# Nanobody substitutions against human FDXACB1

This site on human ferredoxin-fold anticodon-binding domain-containing protein 1 (FDXACB1) mixes charged and hydrophobic side chains across helices, strands and loops. A binder has to cover the nonpolar patches while offering partners to the polar groups it takes out of water.

Target sequence: LYPPCYVHDVSFWIDQKKGFDELEFHTVARAVSQDTIISIQFLSRFQHPKTQQVSLCYRLTYQTCDKALTQQQVASMQSQFRKEIQQHLYVIPR

Starting nanobody (VHH) sequence: QVQLQESGGGLVQPGGSLRLSCAASGFTFSSYAMYWVRQAPEKGLEWVSTINRGGSSTYYADSVKGRFTVSRDNAKNTLYLQMNSLKPEDAAQYYCARDVYTYTYEGAVRTATWSKQYRGQGTQVTVSS

Predicted starting complex, target first:
């Protein structure tokens, strides 16, 4: 039997002067989800035509093989992840 | 080959402190985030703490926040865990582990489990009165 799988996207504006550190992004995801995020997929990059701000969008897949996850647990992890990337990667969630 | 050697474990009373060390070799230590994980008898691995490559960001499980402090010295290739106010539930085999990146065919990056290739042998922490 396979456990349920939950998918959430995250998008955010990056700090172009500091740049975006994708390795740190993955580190934050692991820390917040305690290895529950099994896949992180880049979806898109958008540059605003007036401000030149850049946003990135990633898809996160949550699943464990030995615990049942609830939608509430995943939503809590996603909410915390959005907060942590803002703090540690200096991004502004969309 | 990645080599990680934990030390500093031992027997301590509740409320006591220990400082764990993890000596790293066989890879560029400063290029990887590092983890502390622990395993109590008959339980799976439990994440304890993470520190980023440069040491500027640290993360803790709720059960250890405020009591444990992770740090690293990239010049000495060493990871540390300062454990204060130890509780009986902290008793476990403690492992340090290196971050692992895995790509899928679409460029997605899977988080890796803490496989034996990328963690040390562990050091035992026992908390008893």
């Amino acid at each position: 039997l396979y456990p349920p799988c939950y998918v959430h996207d995250v998008s955010f504006w990056i700090d172009q002067k500091k740049g975006f550190d994708e390795l740190e992004f993955h580190t934050v995801a692991r820390a917040v989800s305690q290895d529950t995020i099994i896949s992180i997929q880049f979806l898109s990059r958008f540059q605003h035509p007036k401000t030149q701000q850049v946003s990135l969008c990633y898809r996160l897949t949550y699943q464990t093989c030995d615990k049942a996850l609830t939608q509430q647990q995943v939503a809590s992890m996603q909410s915390q992840f959005r907060k942590e990337i803002q703090q540690h990667l200096y991004v502004i969630p969309r | 080959q990645v080599q990680l050697q934990e030390s500093g474990g031992g027997l301590v009373q509740p409320g006591g402190s220990l400082r764990l060390s993890c000596a790293a070799s066989g890879f560029t230590f400063s290029s990887y985030a590092m983890y502390w994980v622990r395993q109590a008898p008959e339980k799976g691995l439990e994440w304890v703490s993470t520190i980023n490559r440069g040491g500027s960001s640290t993360y803790y499980a709720d059960s250890v926040k405020g009591r444990f402090t992770v740090s690293r010295d990239n010049a000495k290739n060493t990871l540390y865990l300062q454990m204060n106010s130890l509780k009986p539930e902290d008793a476990a085999q403690y492992y340090c582990a290196r971050d692992v990146y895995t790509y899928t065919y679409e460029g997605a990056v899977r988080t890796a489990t803490w496989s034996k290739q990328y963690r040390g042998q562990g050091t035992q922490v026992t908390v008893s009165s």

All complexes described here are computer models, and the binding outcomes are predicted from them rather than measured. Residues are numbered sequentially along each chain, not by an antibody scheme. Each candidate carries one substitution relative to the reference, the best design up to that point.

## 1. A108->W

Tryptophan replaces alanine in CDR3 of the starting nanobody, which has no reliable modeled pose and so no contacts to assign. Predicted binding is essentially unchanged. The candidate also lacks a credible placement, suggesting that bulk here is not what is missing. The starting design remains the reference.

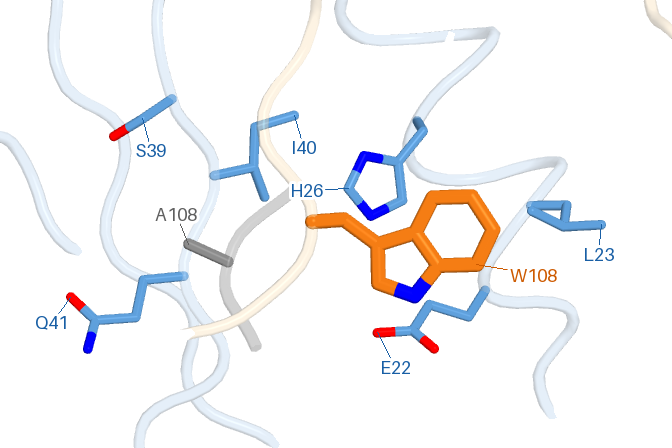
Binder A108->W is shown with the old side chain in gray, the new one in orange, and target residues including E22, H26 and Q41 in blue. Each close-up shows one of several predicted models, with close polar atoms joined by dashes; only those that persist from model to model count as bonds in the text.

## 2. A108->S

The same alanine, with no assignable partners, becomes serine. The result is a large predicted gain, and this candidate becomes the reference.

The nanobody now takes a well-defined pose, although its S108 only grazes target F42. So slight a contact does not explain the gain. One possibility is that a small side chain with a hydroxyl favors a CDR3 shape that fits the target.

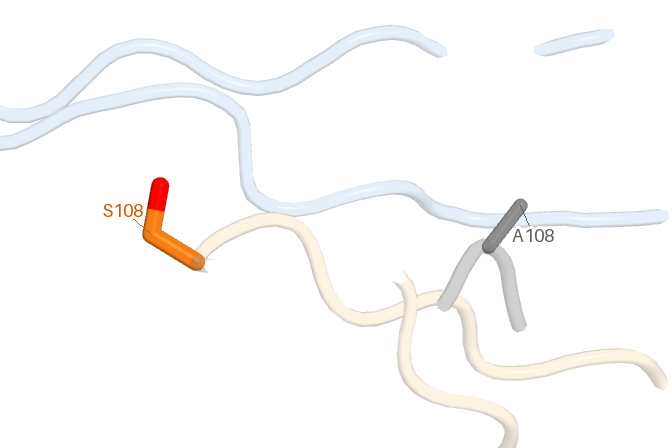
Binder A108->S is shown with the old binder laid onto the new pose and no target residue close enough to draw.

## 3. T111->M

Binder T111, in CDR3, hydrogen-bonds to target Q41 and rests against it. Methionine in its place is predicted to be severely damaging, and threonine stays.

The model no longer settles on a binding mode. Methionine is longer, more flexible and has no hydroxyl, so it probably cannot reproduce the close polar fit with the glutamine.

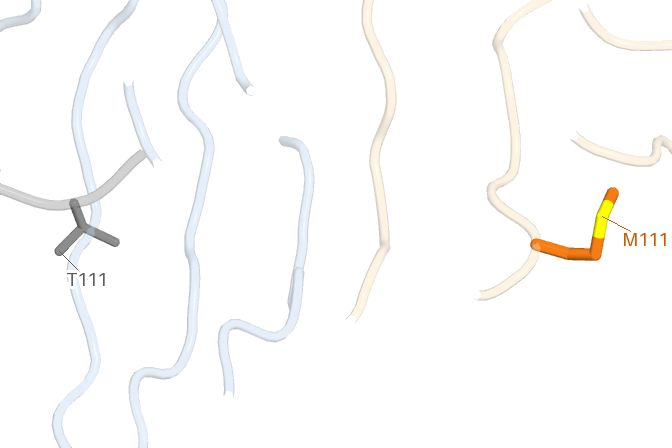
Binder T111->M appears with the old binder overlaid on the new pose, without nearby target residues.

## 4. V109->A

Alanine shortens binder V109, a CDR3 residue lying against target Q41 and L43. This candidate is a far poorer predicted binder and is set aside.

No dependable pose remains. The valine's two methyl groups likely supply important packing on the target strand, and its branching may also help keep the loop extended.

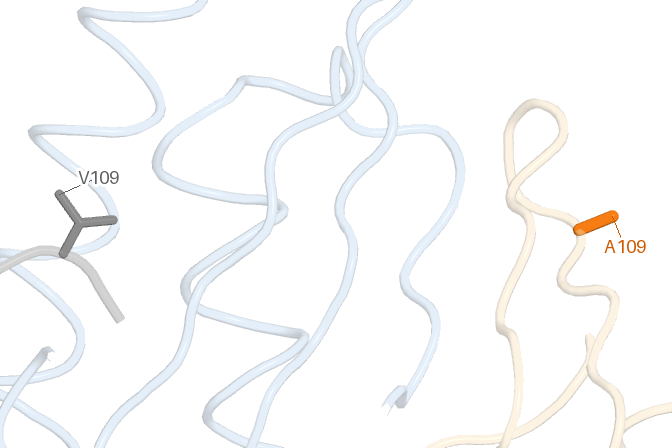
Binder V109->A is drawn with the old binder placed on the new pose and no target residue in range.

## 5. T111->N

Asparagine takes the place of binder T111, which both touches and hydrogen-bonds to target Q41. The substitution is computed to be strongly unfavorable, leaving the reference unchanged.

The nanobody's placement becomes uncertain. Since asparagine can form hydrogen bonds yet fares like methionine, polarity alone appears insufficient. The position seems to depend on threonine's branched shape and the exact location of its hydroxyl.

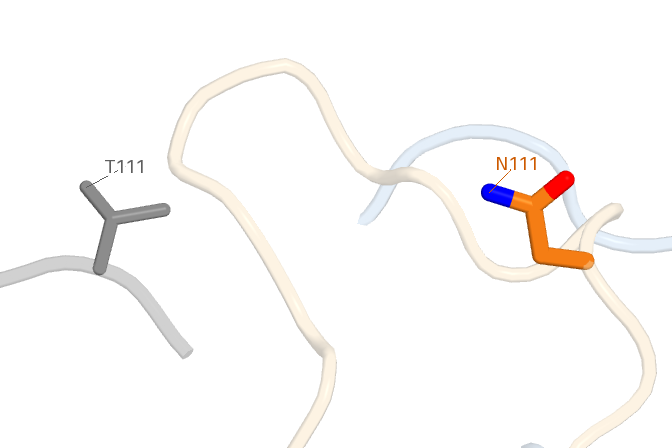
Binder T111->N is viewed with the old binder superimposed on the new pose and no target residue near enough to include.

## 6. S108->E

Binder S108, which only brushes target F42, changes to glutamate. A large predicted loss follows, so serine is retained.

There is no trustworthy pose from which to read contacts. Glutamate's length or charge may disturb the loop, but alanine and tryptophan also leave the pose unresolved, which suggests a specific preference for a small polar residue.

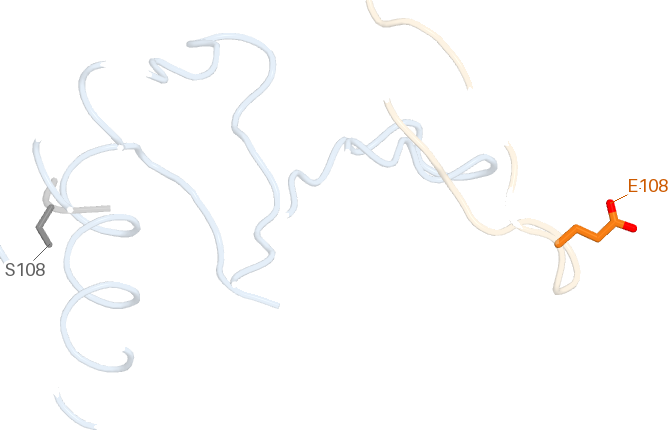
Binder S108->E is shown with the old binder fitted onto the new pose and no target residue within drawing distance.

## 7. S57->I

In CDR2, isoleucine replaces binder S57, whose side chain hydrogen-bonds to target H88. The candidate is predicted to bind more tightly and becomes the reference, carrying S108 and I57.

The isoleucine packs against H88 in place of that bond. Elsewhere, binder R53 gains a salt bridge to target E24, binder Y59 meets target V32, and binder T50 takes over from W47 against target A31. Covering the histidine may be worth more than a hydrogen bond that competes with water, though these other adjustments could contribute.

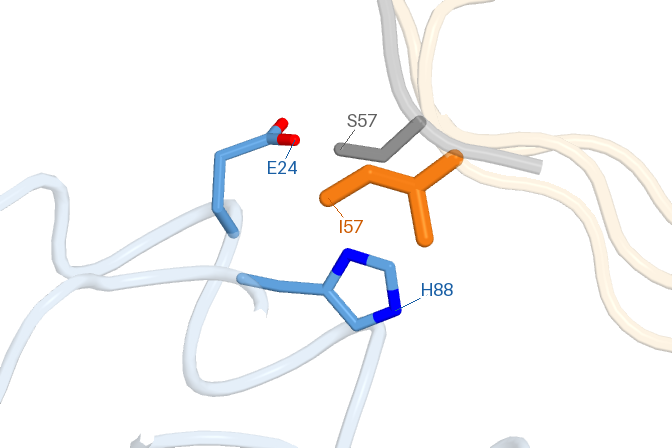
Binder S57->I is shown beside target E24 and H88.

## 8. R53->G

Binder R53 forms salt bridges from CDR2 to target D21 and E24 and leans on target L23. Replacing it with glycine is predicted to be highly damaging, and arginine is kept.

The complex loses its defined arrangement. Removing the side chain takes away both charge pairing and packing at this acidic patch, and glycine may also loosen CDR2. This substitution cannot separate those effects.

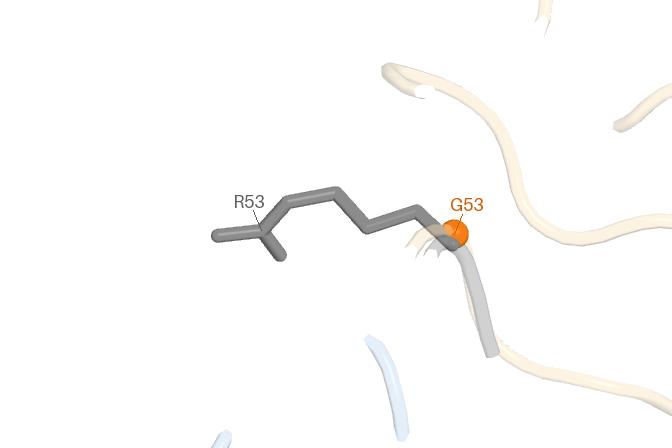
Binder R53->G appears with the old binder laid over the new pose and no target residue close by.

## 9. A112->L

Leucine replaces binder A112, a CDR3 residue whose backbone hydrogen-bonds to that of target I40. The candidate is predicted to bind much more weakly and is not carried forward.

The backbone bond survives, and leucine reaches target H26. Binder T113 and W114 gain packing on target S39 and I37, respectively. However, three binder residues lose interactions with the target: R53 with E24, Y59 with V32, and Y103 with E22. The larger side chain may shift how the nanobody sits, although the contacts alone do not explain so large a penalty.

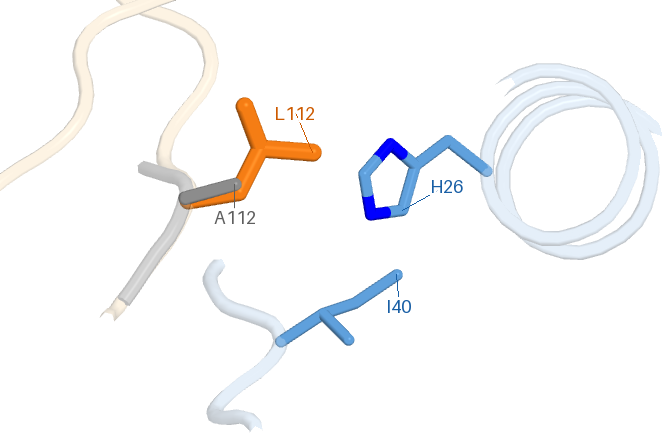
Binder A112->L is drawn with target H26 and I40.

## 10. K116->F

Binder K116, in CDR3, has no persistent target partner. Phenylalanine here is predicted to be tolerated, with no clear benefit, so the reference stands.

The ring makes only glancing contact with target R30. Binder Y35 gains a hydrogen bond and packing with R30, and binder W47 replaces T50 against target A31. Meanwhile, binder A33 and R53 lose their packing on target T27 and L23, respectively. These exchanges appear to balance.

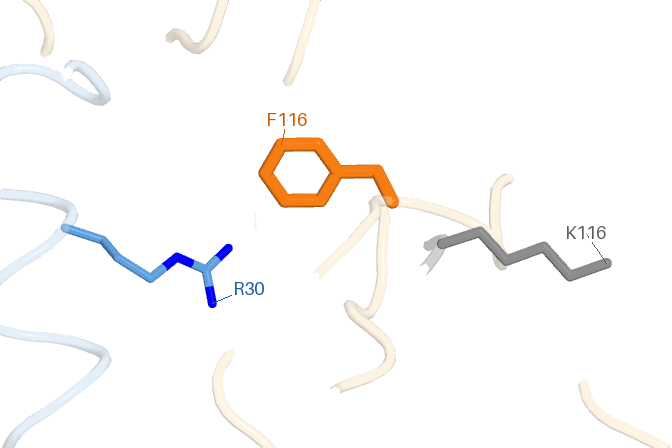
Binder K116->F is shown near target R30, with the old binder overlaid on the new pose.

## 11. K116->Y

Tyrosine replaces the same lysine, which makes no lasting contact with the target. This substitution is predicted to be advantageous, and Y116 joins S108 and I57 in the reference.

The tyrosine hydrogen-bonds to target D35. The contacts gained and lost elsewhere match those seen with phenylalanine, which differs only in lacking the hydroxyl. That comparison points to the hydroxyl, a good donor for the aspartate's carboxylate, as the likely source of the benefit.

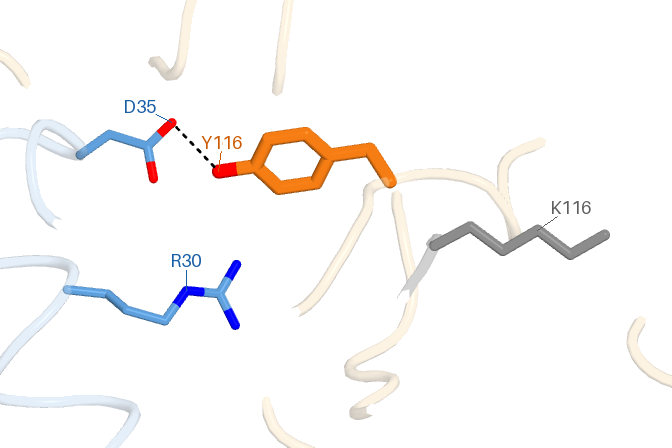
Binder K116->Y is shown with target R30 and D35, the old binder laid onto the new pose.

## 12. D99->S

Serine replaces binder D99, which forms a salt bridge from CDR3 to target R30. The computed effect is about neutral, and the reference keeps aspartate.

Serine hydrogen-bonds to R30, as binder Y116 now does too, and binder A33 regains target T27. Binder Y101 and Y103 stop packing on target R30 and H26, respectively, and binder R53 loses its bridge to target E24. Neutral hydrogen bonds to the target arginine seem able to compensate for the missing charge.

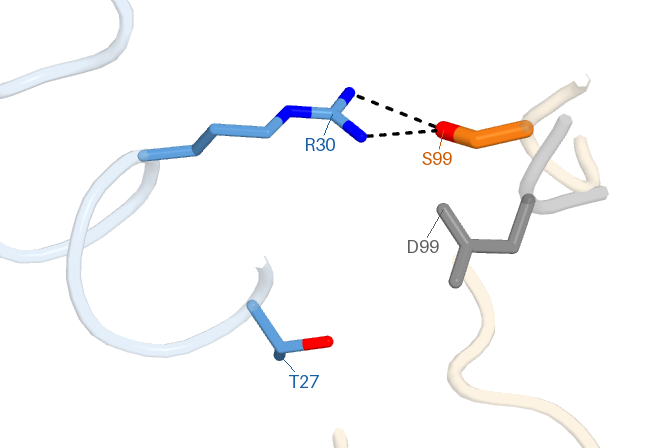
Binder D99->S appears alongside target T27 and R30.

## 13. I57->Y

Binder I57, resting against target H88, becomes tyrosine. Predicted binding stays about level, so isoleucine remains.

The ring lies against both H88 and E24 of the target. Nearby, binder Y59 gains a hydrogen bond to H88 but leaves target V28 and V32. The added contacts may simply offset the lost hydrophobic packing.

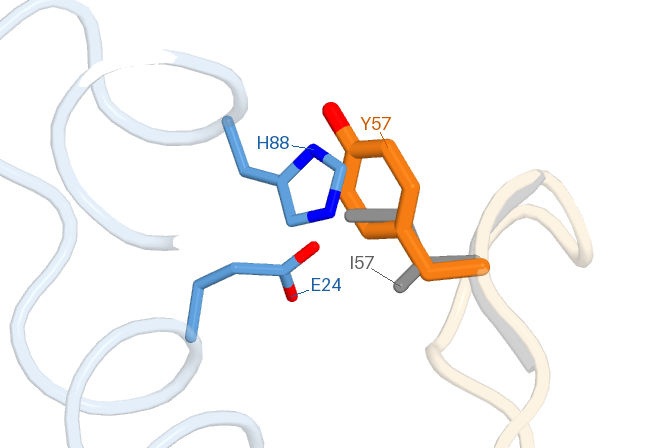
Binder I57->Y is drawn next to target E24 and H88.

## 14. I57->N

Asparagine replaces binder I57 at its contact with target H88. The substitution is predicted to be tolerated, without displacing the reference.

Asparagine keeps the H88 packing and hydrogen-bonds to target E24. Binder R53 loses its bridge to E24, and binder Y59 leaves target V28 and V32. Isoleucine, tyrosine and asparagine all pack against the histidine where serine only hydrogen-bonds, so covering it may matter more than hydrophobicity.

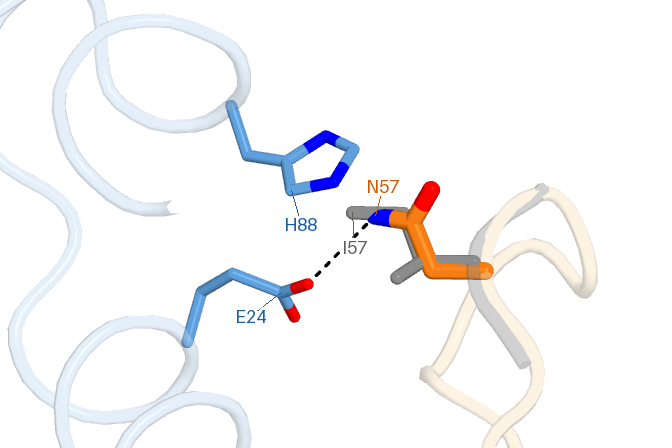
Binder I57->N is shown with target E24 and H88.

## What this target wants from a binder

The best design is candidate 11, which combines S57->I, A108->S and K116->Y. It has a confidently modeled interface and is a far better predicted binder than the start.

Final sequence: QVQLQESGGGLVQPGGSLRLSCAASGFTFSSYAMYWVRQAPEKGLEWVSTINRGGSITYYADSVKGRFTVSRDNAKNTLYLQMNSLKPEDAAQYYCARDVYTYTYEGSVRTATWSYQYRGQGTQVTVSS

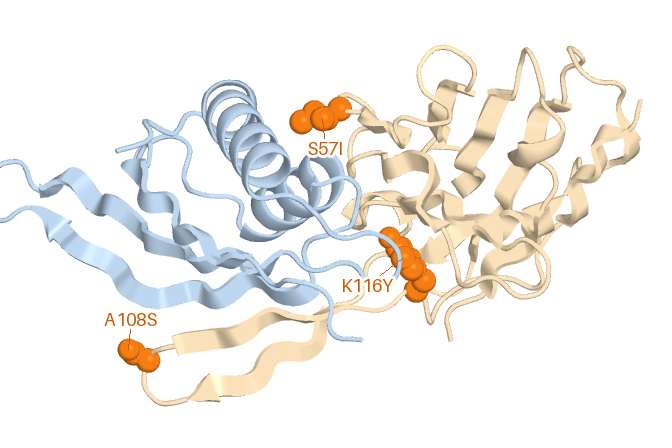
The whole final complex shows the target in pale blue and the binder in pale orange, with side chains that differ from the start as orange spheres.

The predictions favor a CDR3 that runs along the target strand, with binder R110 and A112 making backbone hydrogen bonds to target F42 and I40. This stretch prefers serine at 108, branched hydrophobic valine at 109, threonine at 111 and a small residue at 112. Binder W114 covers target R30 and I37 through I40, although no candidate tests its contribution.

Around that core, the models favor arginine at binder position 53, facing target D21 and E24, and tyrosine at 116 to reach target D35. Binder Y35, D99 and Y101 give target R30 polar partners, while binder W47 and Y59 cover the region around target A31. There is more freedom at binder position 99, which accepts serine, and at 57, where varied side chains large enough to pack on target H88 serve similarly.

The predictions argue against glycine at binder position 53, alanine at 109, methionine or asparagine at 111, leucine at 112, and alanine, tryptophan or glutamate at 108. Above all, they favor preserving the close fit of CDR3 along the strand over adding bulk there.